The binder covered a patch of a bacterial Cro/Cl family transcriptional regulator where strands, loops and short stretches of helix met. This surface mixed aliphatic and aromatic side chains with exposed backbone and charged groups.

Target sequence: MASPSADPFLRATAVFDHDHPRVAALARELGGGDAEAVARRMFEWVRDRIPHTGDAGHDAVTCAASEVLATGTGFCYAKSHLLVALLRGAGVRAGVCYQRLSIGEGRFLLHGLAAVELPTYGWYRADPRGNGFGIDAQFTPPREQLAHETRMPGEWDSRLVFPDPLPAVEGALRRCRGVRELSSAWPDLELPPRGGTGDGTRTAPATA

Starting design, a helical minibinder of 79 residues: SREELEREKKRRAELFEKAKEIGFFEEIAPYFIQGIGVVKALKKHLKKLKDPEKRKILEEIIKTQERIDRLMKELEEER

All structures and outcomes described here are a structural model's predictions, unverified by experiment. Each design was compared with the best so far, called the working design, and every edit was to the binder.

## Design 1: positions 12 and 65

R12->E in helix 1 and Q65->N in helix 4 came out behind in the prediction. Both positions stayed against target F133, and E12 added hydrogen bonds to the backbone of F133 and G134. However, the binder shifted, and the backbone of its F32 and I33 lost hydrogen bonds to target R129, which may have outweighed the gain.

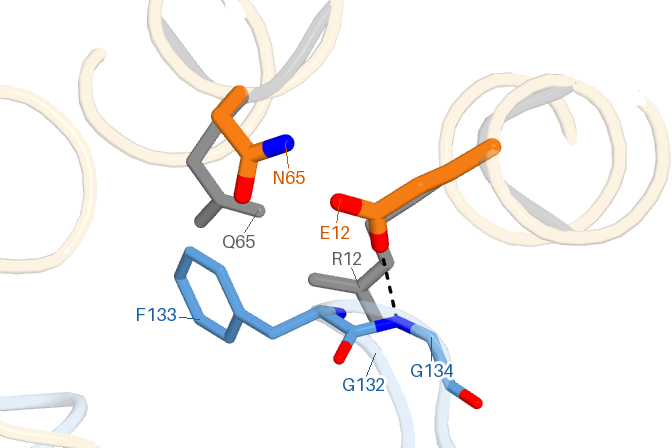
R12->E and Q65->N near target F133 and G134, with old side chains in gray (overlaid on the new pose), new ones in orange and target residues in blue. Here and below, any dashes link polar atoms that lie close in one sampled model; the text goes by what most predictions agree on, which may be fewer bonds.

## Design 2: positions 32 and 34

F32->W in helix 2, with Q34->H in the following loop, fell far behind. W32 preserved the contacts with target R129 and F133. H34 lay against target I103, L109 and W186 but lacked the glutamine's hydrogen bonds to H52 and Y77. Binder V38 also left F133, perhaps because of the bulkier tryptophan.

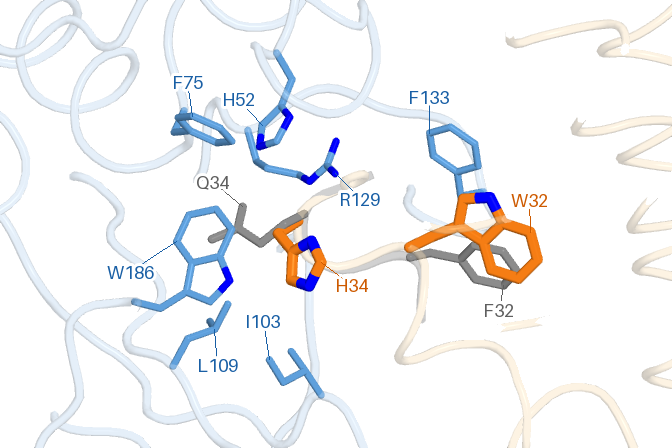
F32->W and Q34->H among target H52, R129, F133 and W186.

## Design 3: positions 26 and 34

The prediction put E26->Y in helix 2 and Q34->Y far behind. E26 had formed a salt bridge with target R151, and Q34 had hydrogen-bonded to H52 and Y77. The model could not place this binder reliably, so new contacts offered no explanation.

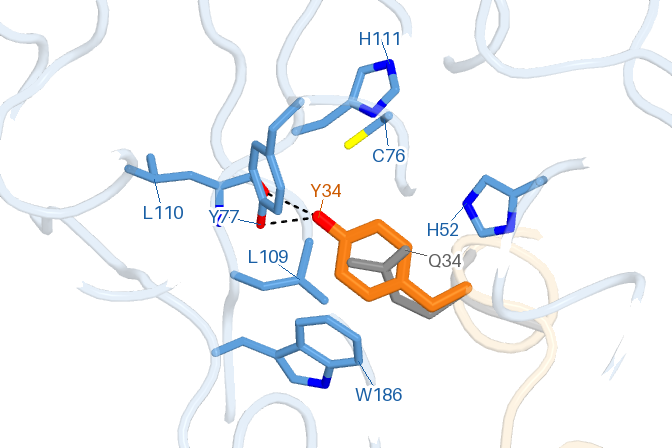
Q34->Y near target H52, Y77 and W186.

## Design 4: positions 25 and 38

F25->L in helix 2 and V38->S in helix 3 also trailed by a wide margin. Leucine, like phenylalanine, only grazed target F133 and G134. S38 traded valine's contact with F133 for a hydrogen bond to target R107, while binder F32 lost its bond to R129. Removing nonpolar cover from F133 may have been costly.

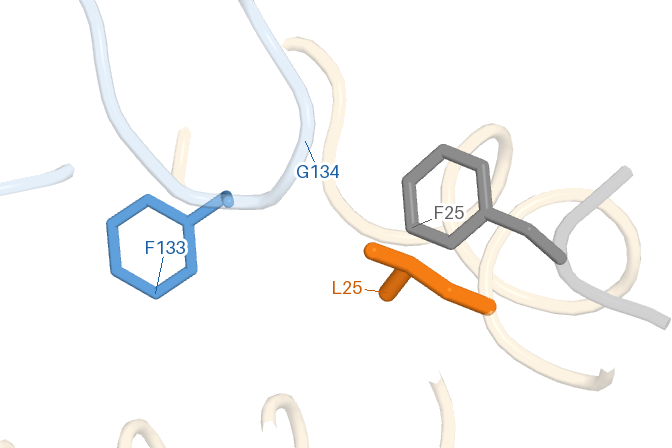
F25->L beside target F133 and G134.

## Design 5: positions 35 and 65

With G35->Q in the loop and Q65->I, the design came out far behind. Q35 pressed against target G54, D55 and F133, which glycine had only brushed, but binder I36 lost G54 and F75, and F32 lost its bond to R129. I65 made no lasting contact. The added side chain may have displaced the loop.

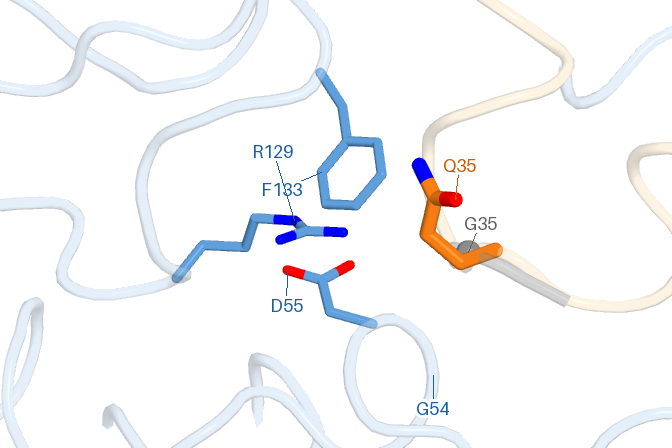
G35->Q among target G54, D55, R129 and F133.

## Design 6: positions 25 and 44

F25->Y and, in helix 3, K44->R came out ahead in the prediction. Y25 settled against target F133 and G134 and hydrogen-bonded to the F133 backbone, plausibly through its added hydroxyl. R44 maintained the salt bridge to target E105, and binder K20 reached G134. Neither edit was tested alone, and both entered the working design.

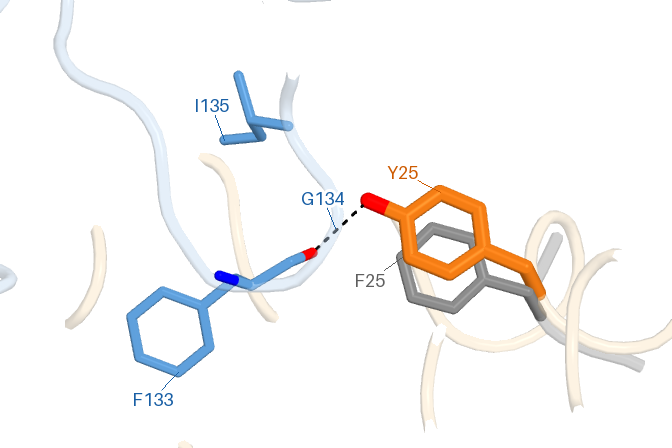
F25->Y beside target F133, G134 and I135.

## Design 7: positions 34 and 36

The loop edits Q34->T and I36->V finished about level and were not kept. In the working design, Q34 now simply rested on target W186, as did T34. The shorter V36 lost target G54 but retained F75, V179 and W186, apparently preserving enough hydrophobic contact.

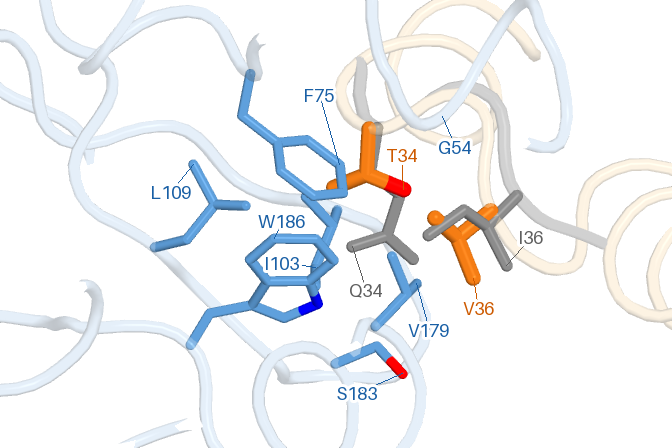
Q34->T and I36->V near target G54, F75, V179 and W186.

## Design 8: positions 16 and 34

Pairing F16->L in helix 1 with Q34->T moved the design ahead, and both edits were carried forward. L16 lay against target F133 and G134 as phenylalanine had, and T34 stayed on W186. These unchanged contacts did not explain the predicted gain.

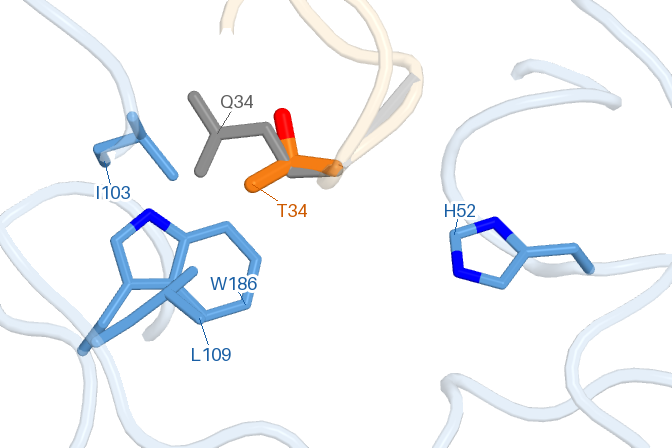
Q34->T near target L109 and W186.

## Design 9: positions 12 and 65

R12->L with Q65->A came out behind the new working design. L12 still met target F133, but alanine was apparently too short to do so. Binder V38 also lost F133, and I36 lost target G54.

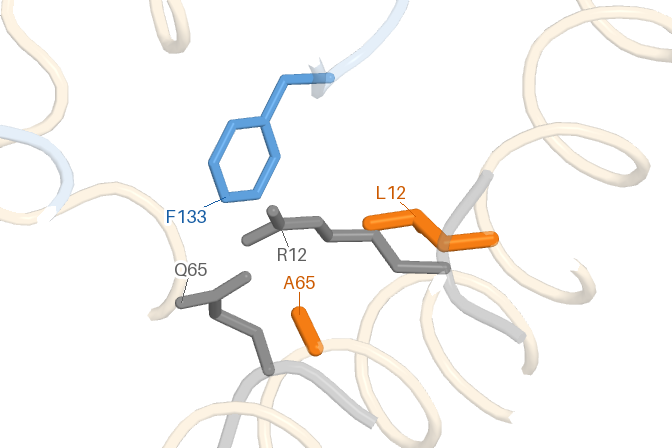
R12->L and Q65->A around target F133.

## Design 10: positions 12 and 33

R12->K and, in helix 2, I33->Y landed far behind in the prediction. K12 remained on target F133. Isoleucine had nestled among target L101, I103, L109 and H148, whereas tyrosine lost I103 and L109, suggesting that a flat ring fitted this hollow poorly. Binder V38 and Q65 also left F133.

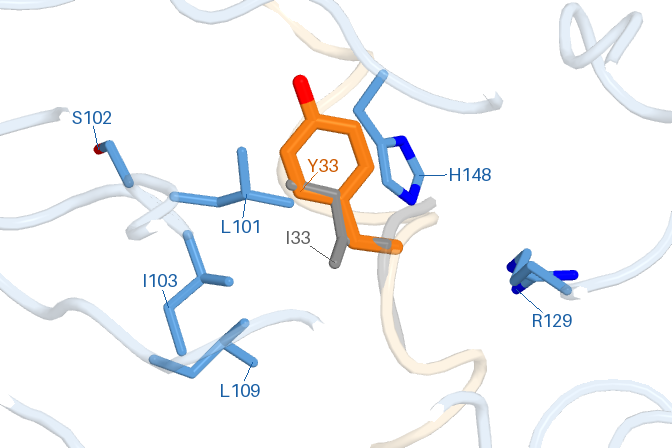
I33->Y among target L101, I103, L109 and H148.

## Design 11: positions 20 and 36

K20->P in helix 1 and I36->T left the design far behind. K20's hydrogen bond to the target G134 backbone disappeared, although binder Y25 gained one there, and proline may have distorted the helix. The smaller, more polar T36 retained target F75 but lost G54 and W186.

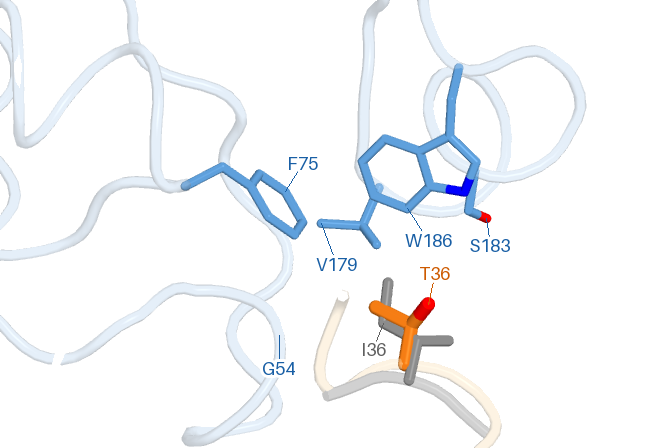
I36->T near target G54, F75 and W186.

## Design 12: positions 32 and 33

F32->W together with I33->N came out far behind. W32 again kept target R129 and F133. N33 hydrogen-bonded to target H148 and the S102 backbone but gave up L101, I103 and L109. Polar bonds seemed a poor substitute for that hydrophobic contact, although W32 could have shared the cost.

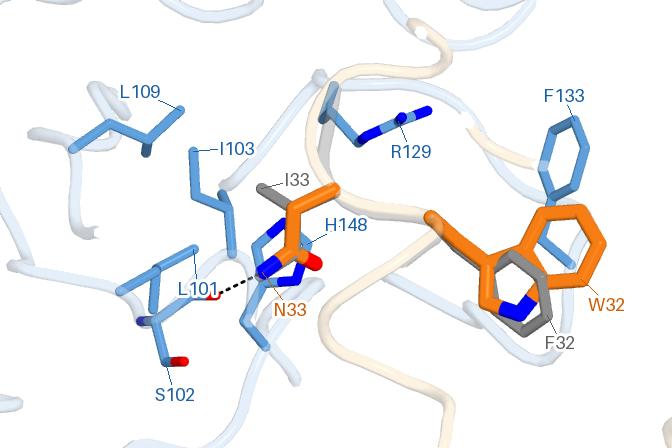
I33->N and F32->W near target S102, F133 and H148.

## Design 13: positions 12 and 33

The prediction placed R12->Q with I33->P behind. P33 preserved isoleucine's contacts, and Q12 touched target G134 as well as F133. Elsewhere, binder L16 left F133, and K20 swapped G134 for a salt bridge with target E149. Those changes in helix 1 may explain the setback.

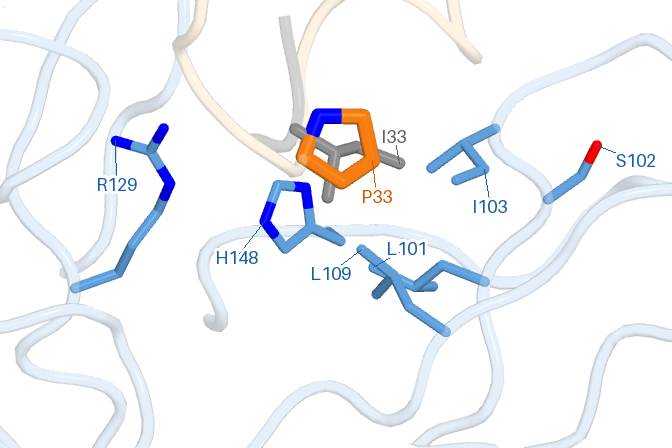
I33->P among target L101, I103, L109 and H148.

## Design 14: positions 25 and 36

Y25->R and I36->T also fell behind. R25 still bonded to the target F133 backbone but, like binder K20, lost contact with G134. T36 again lost target G54 and W186, consistent with a preference for a nonpolar side chain there.

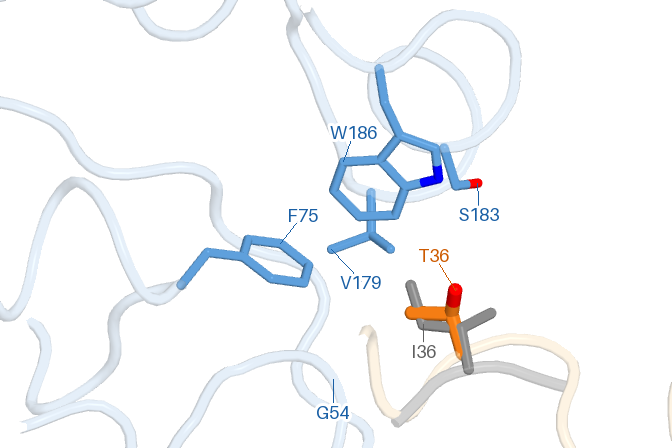
I36->T beside target G54, F75 and W186.

## Design 15: positions 32 and 33

F32->H with I33->F finished far behind in the prediction. The original pair had bonded to target R129 and covered F133 and the hollow around L109. No dependable binding arrangement emerged after the edits, so the cause remained uncertain.

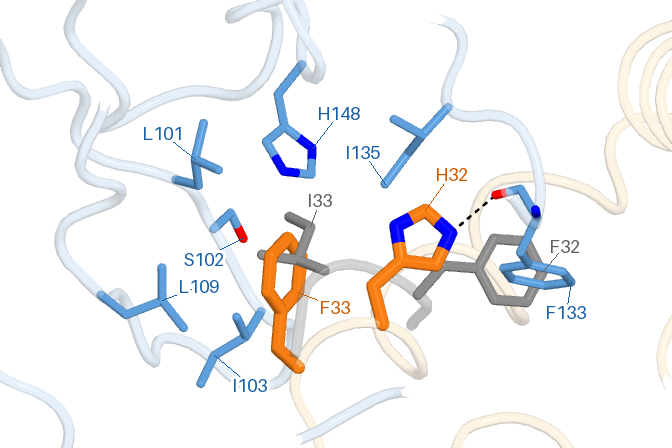
F32->H and I33->F near target L101, L109, F133 and H148.

## Design 16: positions 26 and 35

E26->L and G35->M put the design behind. L26 touched target R151 but could not form a salt bridge. M35 lay against target G54, D55 and F133, while binder K20 and Y25 lost G134. As with glutamine, filling the space at position 35 accompanied losses elsewhere.

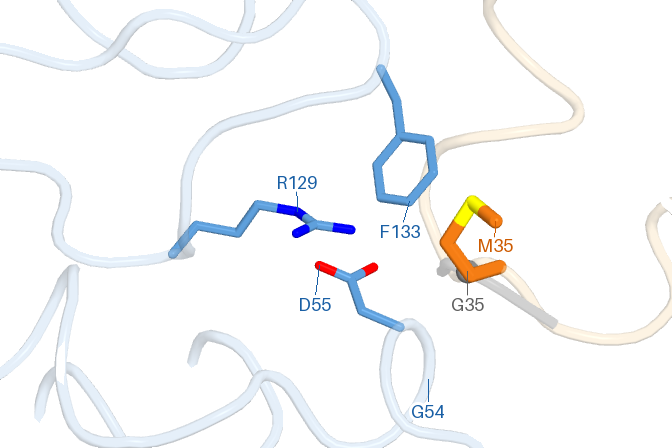
G35->M among target G54, D55 and F133.

## Design 17: positions 31 and 72

Y31->F in helix 2 and M72->Y in helix 4 came out roughly even and were not retained. Position 31 still only skimmed the target around I103. Y72 added target D55 to methionine's contact with A56, without evident benefit.

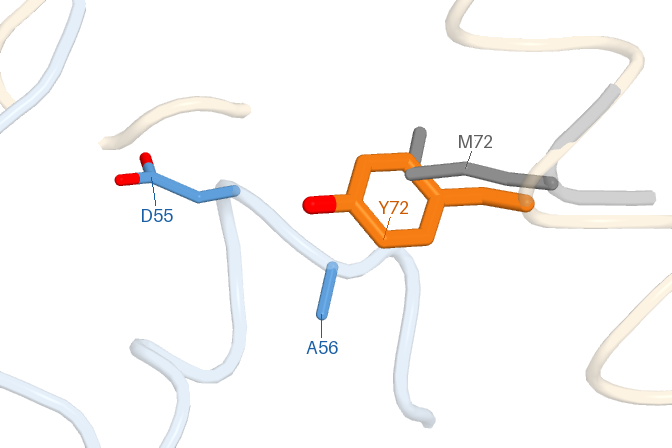
M72->Y beside target D55 and A56.

## Design 18: positions 12 and 26

R12->E with E26->P made little difference in the prediction, so the working design stood. E12 stayed on target F133. P26 touched target R151 without a salt bridge, but also removed a negative charge near target E149, so the effects may have offset each other.

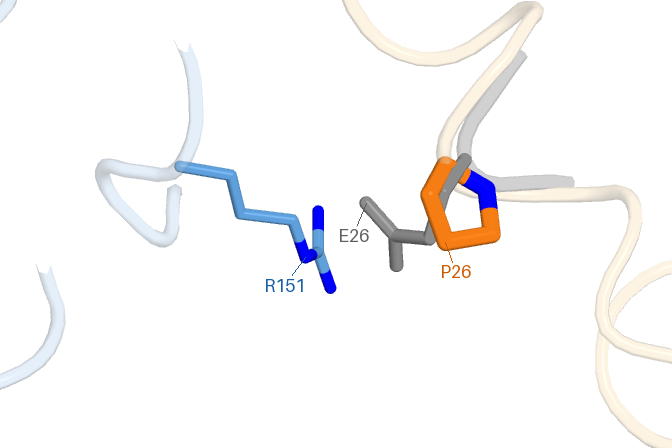
E26->P beside target R151.

## What the predictions favored

Design 8 was the best overall. It carried F16->L, F25->Y, Q34->T and K44->R, and came out far ahead of the start, with a confidently predicted interface.

Final sequence: SREELEREKKRRAELLEKAKEIGFYEEIAPYFITGIGVVKALKRHLKKLKDPEKRKILEEIIKTQERIDRLMKELEEER

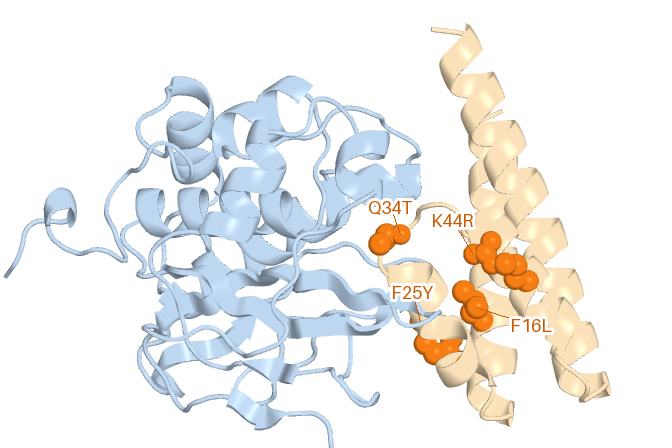
The final complex, with the target in pale blue, the binder in pale orange and side chains that differ from the start as orange spheres.

Because edits came in pairs, preferences at single positions were inferences. The predictions favored an interface built on the end of binder helix 2 and the following loop. F32 covered target F133, I33 filled the hollow lined by L101, I103, L109 and H148, and both bonded through their backbone to R129. Position 35 did best as glycine, and position 36 as a branched nonpolar residue against target F75 and W186, with threonine fitting at 34.

Around target F133 and G134, the favored binder offered nonpolar contact from L16 and V38, further cover from R12 and Q65, and hydrogen bonds from K20 and Y25 to the target backbone. A positive residue at 44 complemented target E105, whereas the salt bridge from E26 appeared dispensable.

The predictions argued against replacing F32, putting aromatic or polar side chains at 33, adding bulk at 35, placing polar residues at 36 or 38, and gaining new hydrogen bonds at the expense of the central contacts.